# Changing a minibinder against an IrrE N-terminal-like domain

The target is an IrrE N-terminal-like domain-containing protein from Paenibacillaceae, and the binder is an 88-residue minibinder. All structures and shifts in binding described here are computed, not measured.

Target sequence: MAIKQLVNQIVRKYGTNNPFKIASQKNIIVLFEPLGGMMGYFNTYKRIPMIHINEDLDEHDQKYTCAHELGHAFQHRNVNTPFLKRNTLQSIDKIEREANQFAVELLIPDKLLLEGMTIYEAASRCGVPEEVAHLKKPTKRSFWKDDDSYINF

Starting binder: DALDEFIKNADKYKKFFSSDDVDEVVKLMKKLAKAAKKKKGDDDDDDWMSESTFDSLLKVLVFILELKNPKSLKSFISFLRRILKKLQ

Computed backbone of the complex, before any changes:
């Protein structure tokens, strides 16, 4: 719920769900470099936020990686590293799960599922790995706007 | 200064990058250096350009050029164009 709301606000603010365009408008530098078995990472160098993407990934995986690292940029930017080390396994798993959930919510529009597409068809169409497709949260009651009323409570 | 020294040595990167891209990033960094000295009074959601921010961007540029990846340089050029548009 909270991550879906954040993503919806971001898409409304930036007018796109393309993670590369969002990163650009957020003044985040996106770099492509050799990273071996790592898909990517996010860091900040002297106030300059940067997303690093493995140059050897195919186009879909690079797009997913960018969306995942944007999740860190929007949700985990100022996390204190020494504190995280003392709460490591659960906090690290949670942080990566939240970044994956952010990416899945960003890349798969709710509309595709509401129109009857299966989550696996939608993930494939949107470049989301099958392994994380289950993180997509459903909108339990589709709401059609006939005025400004919404289901949001 | 650091920008002048970078410019003096920039031609060596034309071995790995297109001359147009190297020339463009040099041009953009020169414009950015001028903007960093000229303090803007407008409120901006992003940061205005400071000399410290400029120095950091120059170090990032050198890092990108040493990666020898044309896609990263093109991404950085697009980023610089966007920043300059907001400052001007």
């Amino acid at each position: 719920m909270a991550i879906k709301q954040l993503v919806n606000q971001i898409v409304r603010k930036y007018g796109t769900n393309n993670p590369f365009k969002i990163a650009s408008q957020k003044n985040i530098i996106v770099l492509f470099e050799p990273l071996g078995g790592m898909m990517g990472y996010f860091n900040t160098y002297k106030r300059i936020p940067m997303i690093h993407i493995n140059e050897d990934l195919d186009e879909h995986d690079q797009k997913y990686t960018c969306a995942h690292e944007l999740g860190h940029a929007f949700q985990h930017r100022n996390v204190n590293t020494p504190f995280l080390k003392r709460n490591t396994l659960q906090s690290i798993d949670k942080i990566e799960r939240e970044a994956n959930q952010f990416a899945v919510e960003l890349l798969i529009p709710d509309k595709l599922l509401l129109e009857g597409m299966t989550i696996y068809e939608a993930a494939s169409r949107c470049g989301v790995p099958e392994e994380v497709a289950h993180l997509k949260k459903p909108t339990k009651r589709s709401f059609w706007k006939d005025d400004d009323s919404y289901i949001n409570f | 200064d650091a920008l002048d020294e970078f410019i003096k040595n920039a031609d060596k990167y034309k071995k790995f990058f297109s001359s147009d891209d190297v020339d463009e990033v040099v041009k953009l960094m020169k414009k950015l250096a001028k903007a960093a000295k000229k303090k803007k009074g407008d409120d901006d959601d992003d940061d205005w350009m400071s000399e410290s921010t400029f120095d950091s961007l120059l170090k990032v540029l050198v890092f990108i050029l040493e990666l020898k990846n044309p896609k990263s340089l093109k991404s950085f050029i697009s980023f610089l164009r966007r920043i300059l548009k907001k400052l001007q």

The binder rests on the target mainly through helices 3 and 4. In helix 3, Leu57 and Val60 meet target Ile48 and Tyr45, while Phe63 and Ile64 cover target Leu31. Helix 4 follows the target strand from Ile29 to Phe32, hydrogen bonding to its backbone through Ser72 and Ser75.

Each mutant is built from the best design so far, called the current lead, and compared with it. Residues belong to the binder unless assigned to the target.

## Valine 60 to leucine, serine 72 to phenylalanine

In the Leu60/Phe72 mutant, predicted recognition of the target is far poorer. Val60 originally packs against target Tyr45, while Ser72 touches target Leu31 and hydrogen bonds to the backbone of target Phe32. Phenylalanine lacks that hydroxyl and may crowd the strand, but no reliable pose emerges to show this.

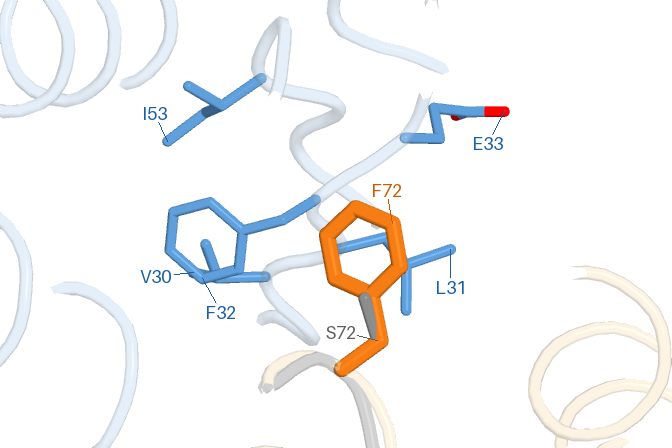
Serine 72 to phenylalanine, overlaid on the earlier pose near target Leu31 and Phe32, with the old side chain gray, the new one orange and target residues blue. Throughout, dashed lines are the polar contacts of just the one model drawn; the description keeps to bonds found in a majority of the models.

## Asparagine 69 to methionine, phenylalanine 79 to isoleucine

Once Met69 and Ile79 are introduced, the modelled interaction weakens sharply. The binder's placement becomes uncertain. Methionine cannot reproduce the hydrogen bond from loop residue Asn69 to target Glu55, and isoleucine lacks the flat ring that helix 4 lays against target Asn27 and Ile29. Either loss could matter.

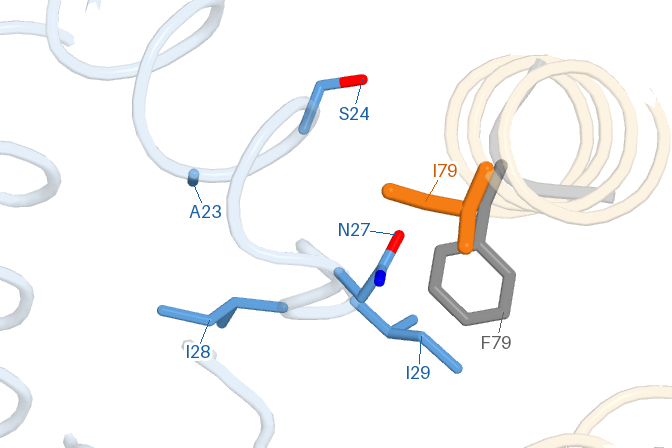
Phenylalanine 79 to isoleucine, beside target Asn27 and Ile29.

## Leucine 57 to phenylalanine, asparagine 69 to arginine

There is reason to expect that Phe57 and Arg69 make binding much weaker. Arginine might seem a natural partner for target Glu55, but it is far longer than asparagine, and phenylalanine adds bulk beside target Ile48. Without a dependable pose, crowding remains a guess.

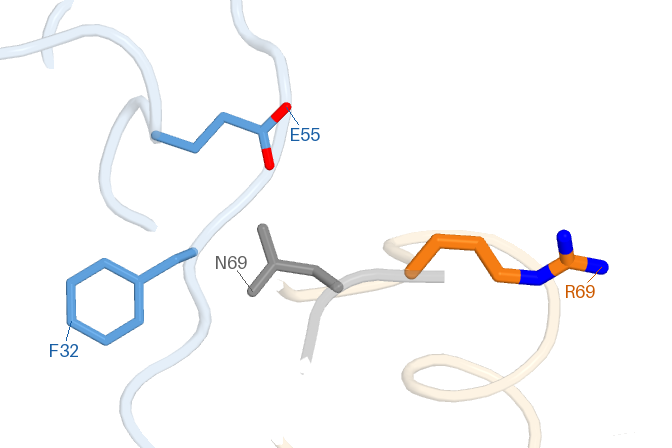
Asparagine 69 to arginine, overlaid on the earlier pose near target Phe32 and Glu55.

## Serine 50 to aspartate, serine 72 to valine

The Asp50/Val72 pair probably impairs binding. Loop position 50 loses a marginal contact with target Arg47. Val72 packs against target Leu31 and Glu33 but gives up the bond to the strand backbone. Phe63, Leu67 and Asn69 also lose contacts, which new ones from Trp48, Ser52 and Ser56 apparently cannot offset.

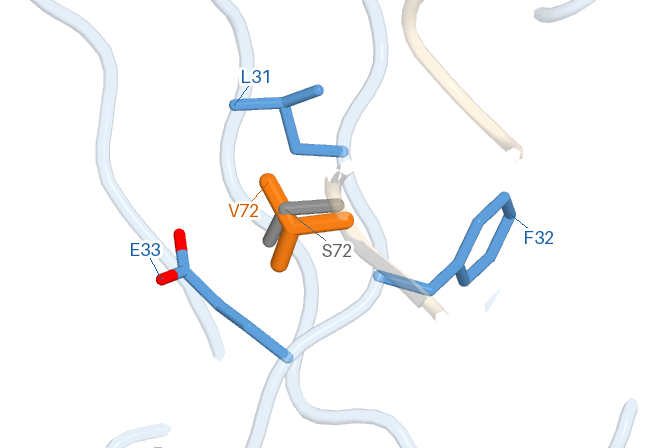
Serine 72 to valine near target Leu31, Phe32 and Glu33, with the old binder overlaid on the new pose.

## Serine 56 to glycine, valine 60 to isoleucine

With Gly56 and Ile60 in place, the binder is predicted to grip the target more tightly than the current lead does. Position 56 only grazes the target either way. Ile60, one carbon larger than valine, keeps target Tyr45 and also reaches target Ile29, Ile48 and Met50, while Phe63 gains target Glu33. Better filling of this hydrophobic patch is a plausible cause, though glycine may contribute. Both changes carry forward.

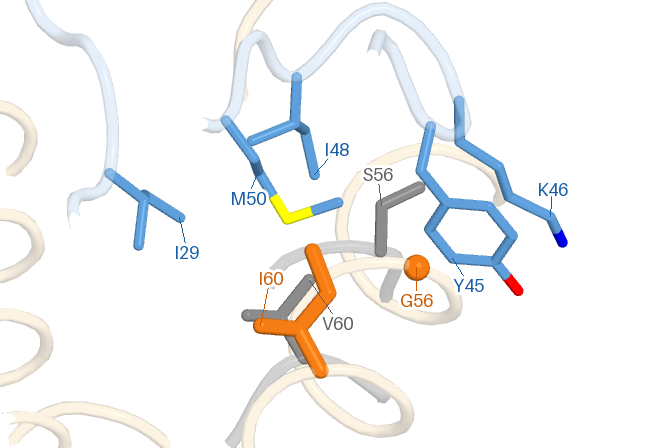
Valine 60 to isoleucine and serine 56 to glycine, near target Ile29, Tyr45, Ile48 and Met50.

## Phenylalanine 63 to aspartate, phenylalanine 76 to tyrosine

In the Asp63/Tyr76 mutant, computed recognition is poorer. Tyr76 preserves packing against target Ile29, but Asp63 abandons target Leu31 and Glu33, and Leu67 also loses the latter. A short acid is a poor match for a leucine and a glutamate, making position 63 the likelier cause.

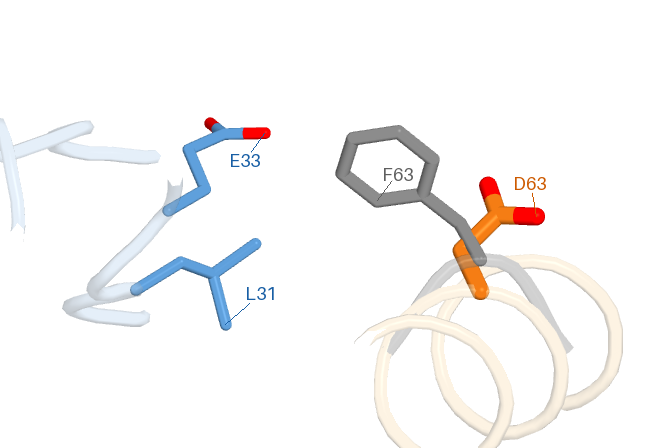
Phenylalanine 63 to aspartate, beside target Leu31 and Glu33.

## Aspartate 45 to glutamine, lysine 59 to glutamine

Once both glutamines are introduced, the predicted interaction persists essentially unaltered. Lys59 places a positive charge near target Lys46; Gln59 removes it and hydrogen bonds to target Tyr45 and Lys46. Loop position 45 loses a faint contact with target Arg47. The contacts do not explain why the new bonds bring no gain, and the current lead stays.

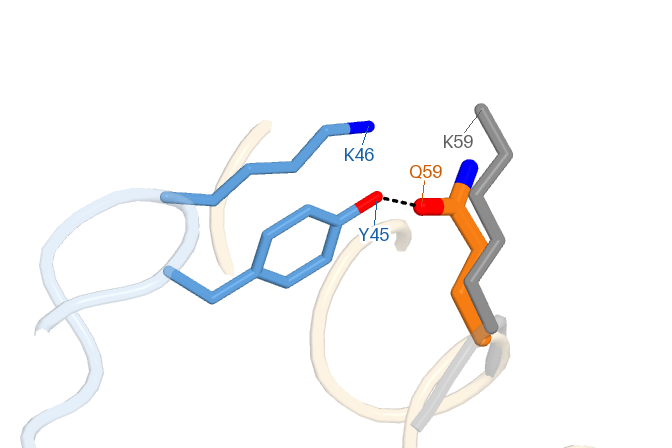
Lysine 59 to glutamine, beside target Tyr45 and Lys46.

## Leucine 67 to tyrosine, serine 72 to isoleucine

Tyr67 and Ile72 together are expected to make binding far weaker. No convincing pose is found. Tyrosine enlarges the helix 3 side chain resting on target Glu33, and isoleucine removes the hydroxyl at position 72, again suggesting that this strand favors serine.

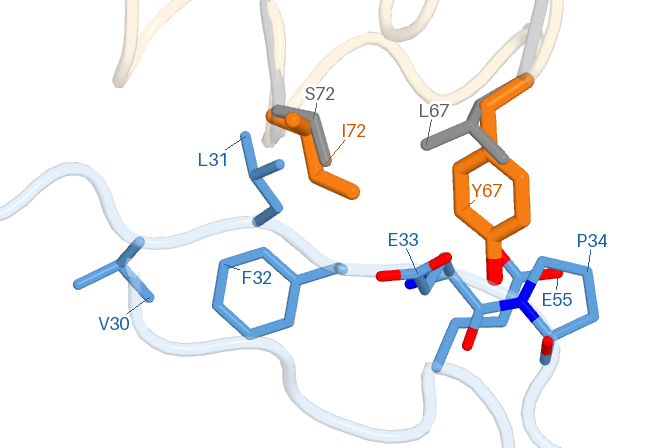
Leucine 67 to tyrosine and serine 72 to isoleucine, overlaid on the earlier pose near target Leu31, Phe32 and Glu33.

## Isoleucine 64 to glutamate, asparagine 69 to valine

Introducing Glu64 and Val69 probably impairs binding severely. The mutant has no trustworthy placement. Glutamate would bring a charge to the hydrophobic contact with target Leu31, and valine cannot hydrogen bond to target Glu55, so both changes are suspect.

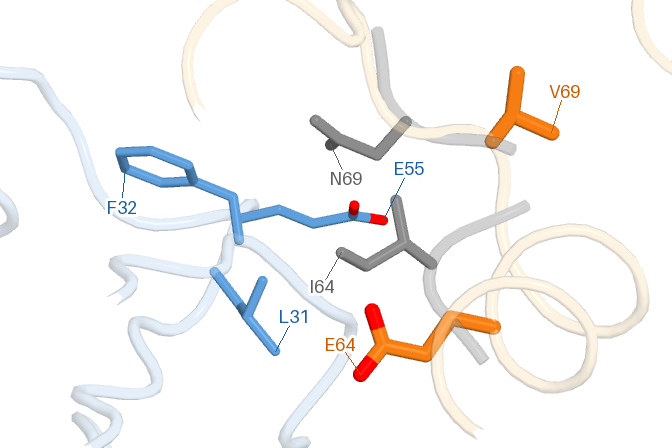
Isoleucine 64 to glutamate and asparagine 69 to valine, overlaid on the earlier pose near target Leu31, Phe32 and Glu55.

## Lysine 59 to glutamate, phenylalanine 79 to tyrosine

With Glu59 and Tyr79, the binder is expected to hold the target more firmly than the current lead does. Glu59 replaces the like-charge pairing at target Lys46 with a salt bridge and hydrogen bonds to target Tyr45. Tyr79 retains target Asn27 and Ile29, while Trp48 loses target Ile48. Since the glutamine mutant brought no gain, attraction to the lysine may matter more than simply removing repulsion, though the tyrosine could also help. Both changes are kept.

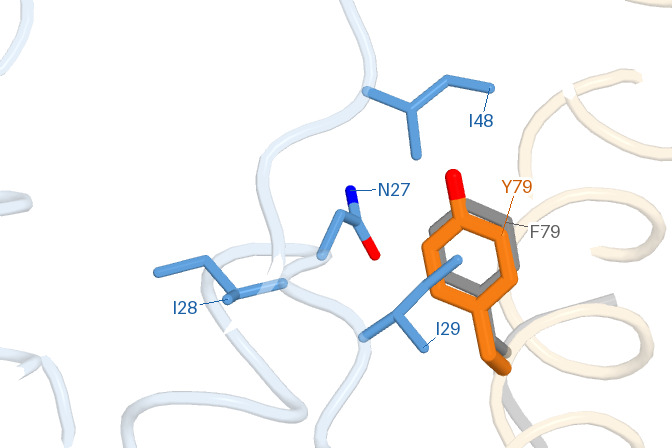
Phenylalanine 79 to tyrosine, beside target Asn27 and Ile29.

## Serine 72 to tyrosine, tyrosine 79 to alanine

In the Tyr72/Ala79 mutant, modelled recognition is much poorer. The pose is unresolved. Tyrosine's hydroxyl probably lies too far out to replace serine's bond to the target Phe32 backbone, and alanine removes the ring covering target Asn27 and Ile29.

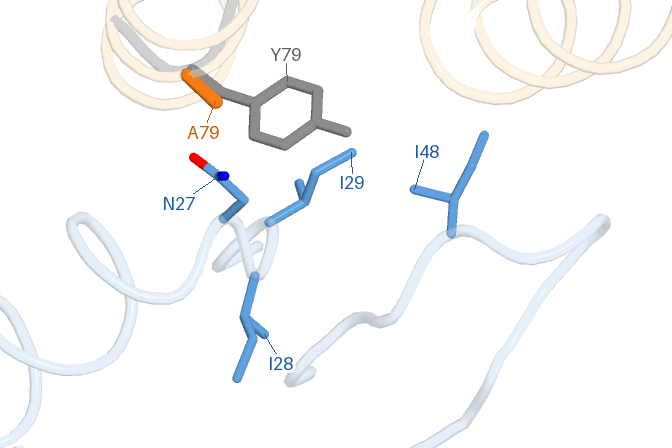
Tyrosine 79 to alanine, overlaid on the earlier pose near target Asn27 and Ile29.

## Serine 52 to glutamate, serine 75 to asparagine

Once Glu52 and Asn75 are introduced, the computed interaction strengthens. Glu52 in helix 3 packs against target Lys46, which serine only brushes, and their opposite charges may help. Asn75 preserves the hydrogen bond to the backbone of target Val30. Although Ile60 loses target Ile29, this mutant becomes the current lead.

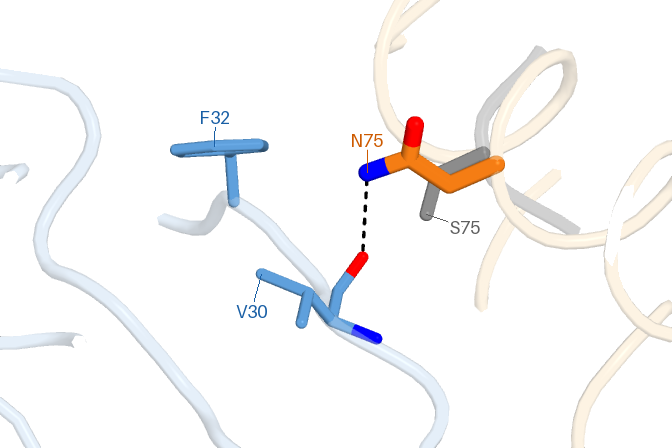
Serine 75 to asparagine, beside target Val30 and Phe32.

## Alanine 36 to valine, leucine 57 to alanine, serine 78 to aspartate

There is reason to expect that Val36, Ala57 and Asp78 make binding stronger. Positions 36 in helix 2 and 78 in helix 4 have no lasting target contact before or after, and Ala57 keeps little of leucine's packing against target Ile48. The contacts leave this gain unexplained. All three changes carry forward.

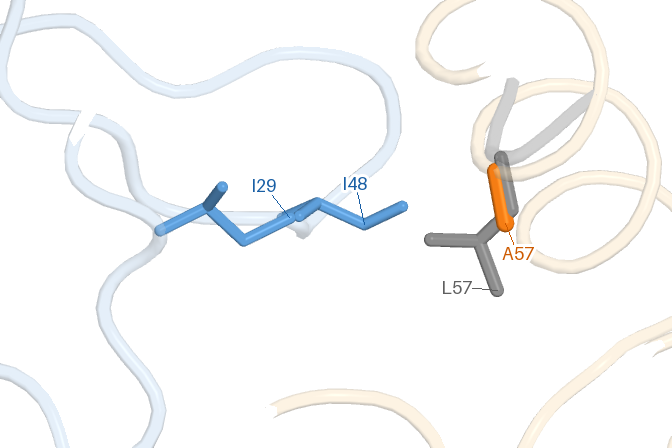
Leucine 57 to alanine, near target Ile29 and Ile48.

## Isoleucine 60 to methionine, asparagine 75 to arginine

The Met60/Arg75 pair probably impairs binding greatly. Met60 keeps target Met50 but loses target Tyr45 and Ile48. Arg75 trades its backbone hydrogen bond for packing against target Phe20, Val30 and Phe32. Asp47 gains a salt bridge to target Arg47, but Thr53 and Glu59 lose contacts. These long, flexible side chains seem to fit less precisely.

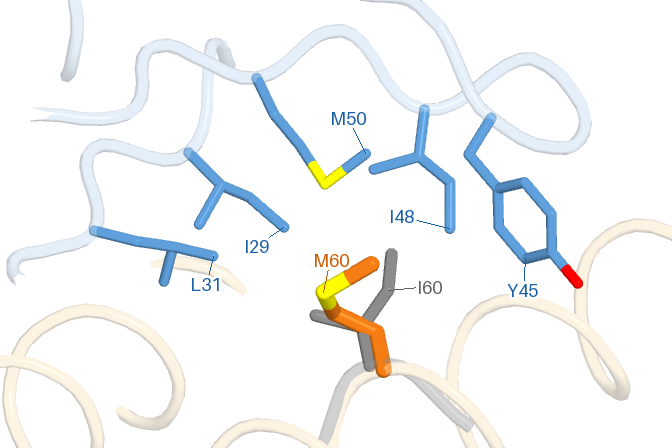
Isoleucine 60 to methionine, near target Tyr45, Ile48 and Met50.

## Glycine 56 to methionine, arginine 82 to glutamate

With Met56 and Glu82, the binder is predicted to grip far more loosely than the current lead does. Met56 packs against target Lys46 and Ile48, but Thr53 loses its bond to the target Lys46 backbone, and Glu59 and Phe63 lose packing. In helix 4, Glu82 still touches target Ser24 and Gln25 but lacks arginine's hydrogen bonds to that serine. New contacts from Ile60, Lys71 and Lys86 apparently fail to compensate.

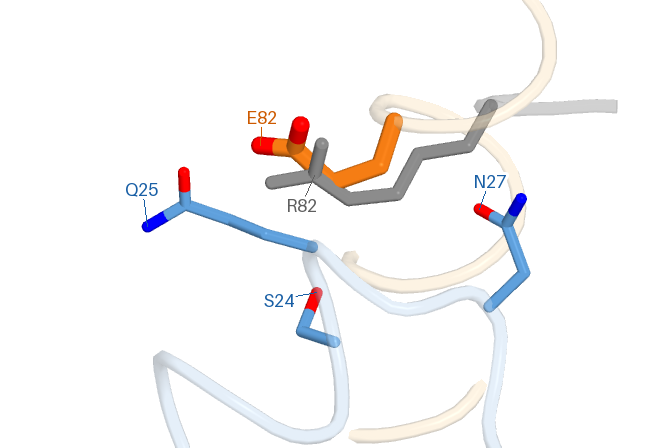
Arginine 82 to glutamate, near target Ser24, Gln25 and Asn27.

## Glycine 56 to tyrosine, tyrosine 79 to methionine

In the Tyr56/Met79 mutant, predicted recognition is far poorer. Met79 retains target Asn27 and Ile29, and Asp46 and Trp48 gain polar contacts. Tyr56 packs against target Lys46, but Thr53 loses its hold on target Lys46 and Ile48, and Glu59 stops packing against target Tyr45. Bulk at position 56 may displace helix 3, although losing the ring at 79 could also hurt.

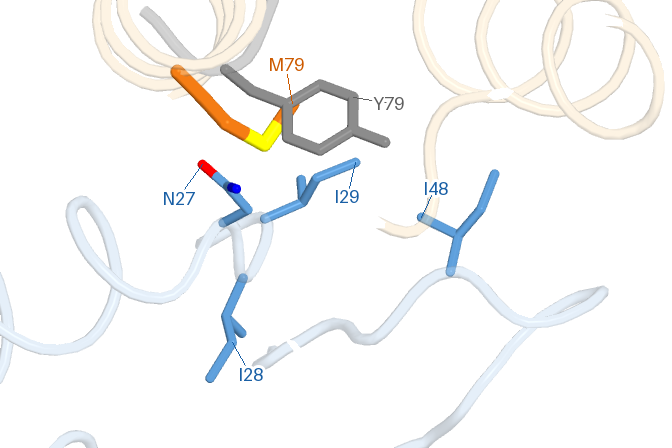
Tyrosine 79 to methionine, beside target Asn27 and Ile29.

## What this target wants from a binder

The best design is the lead established by Val36, Ala57 and Asp78, which also carries Glu52, Gly56, Glu59, Ile60, Asn75 and Tyr79. It is predicted to bind far better than the start, with a confidently modelled interface.

Final binder: DALDEFIKNADKYKKFFSSDDVDEVVKLMKKLAKAVKKKKGDDDDDDWMSEETFDGALEILVFILELKNPKSLKNFIDYLRRILKKLQ

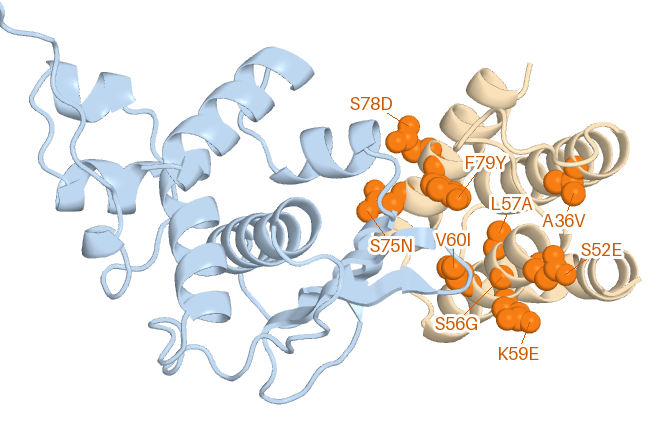
The final complex, with the target pale blue, the binder pale orange and side chains that differ from the start as orange spheres.

Because changes always came in groups, individual preferences are inferences. Along helix 3, the predictions favor isoleucine at 60 against target Tyr45, Ile48 and Met50, and hydrophobic side chains at 63, 64 and 67 over target Leu31 and Glu33. They also favor glutamates at 52 and 59 near target Lys46, with Thr53 bonding to its backbone.

In the following loop and helix 4, they favor compact hydrogen-bonding side chains: Asn69 for target Glu55, and Ser72 and Asn75 for the exposed strand backbone. Aromatic rings at 76 and 79 cover target Ile29, and Arg82 bonds to target Ser24.

The predictions argue against bulk at 56, acids at 63 and 64, and large or hydrophobic replacements at 69 and 72. They favor close-fitting side chains that preserve the hydrogen bonds to the target's backbone.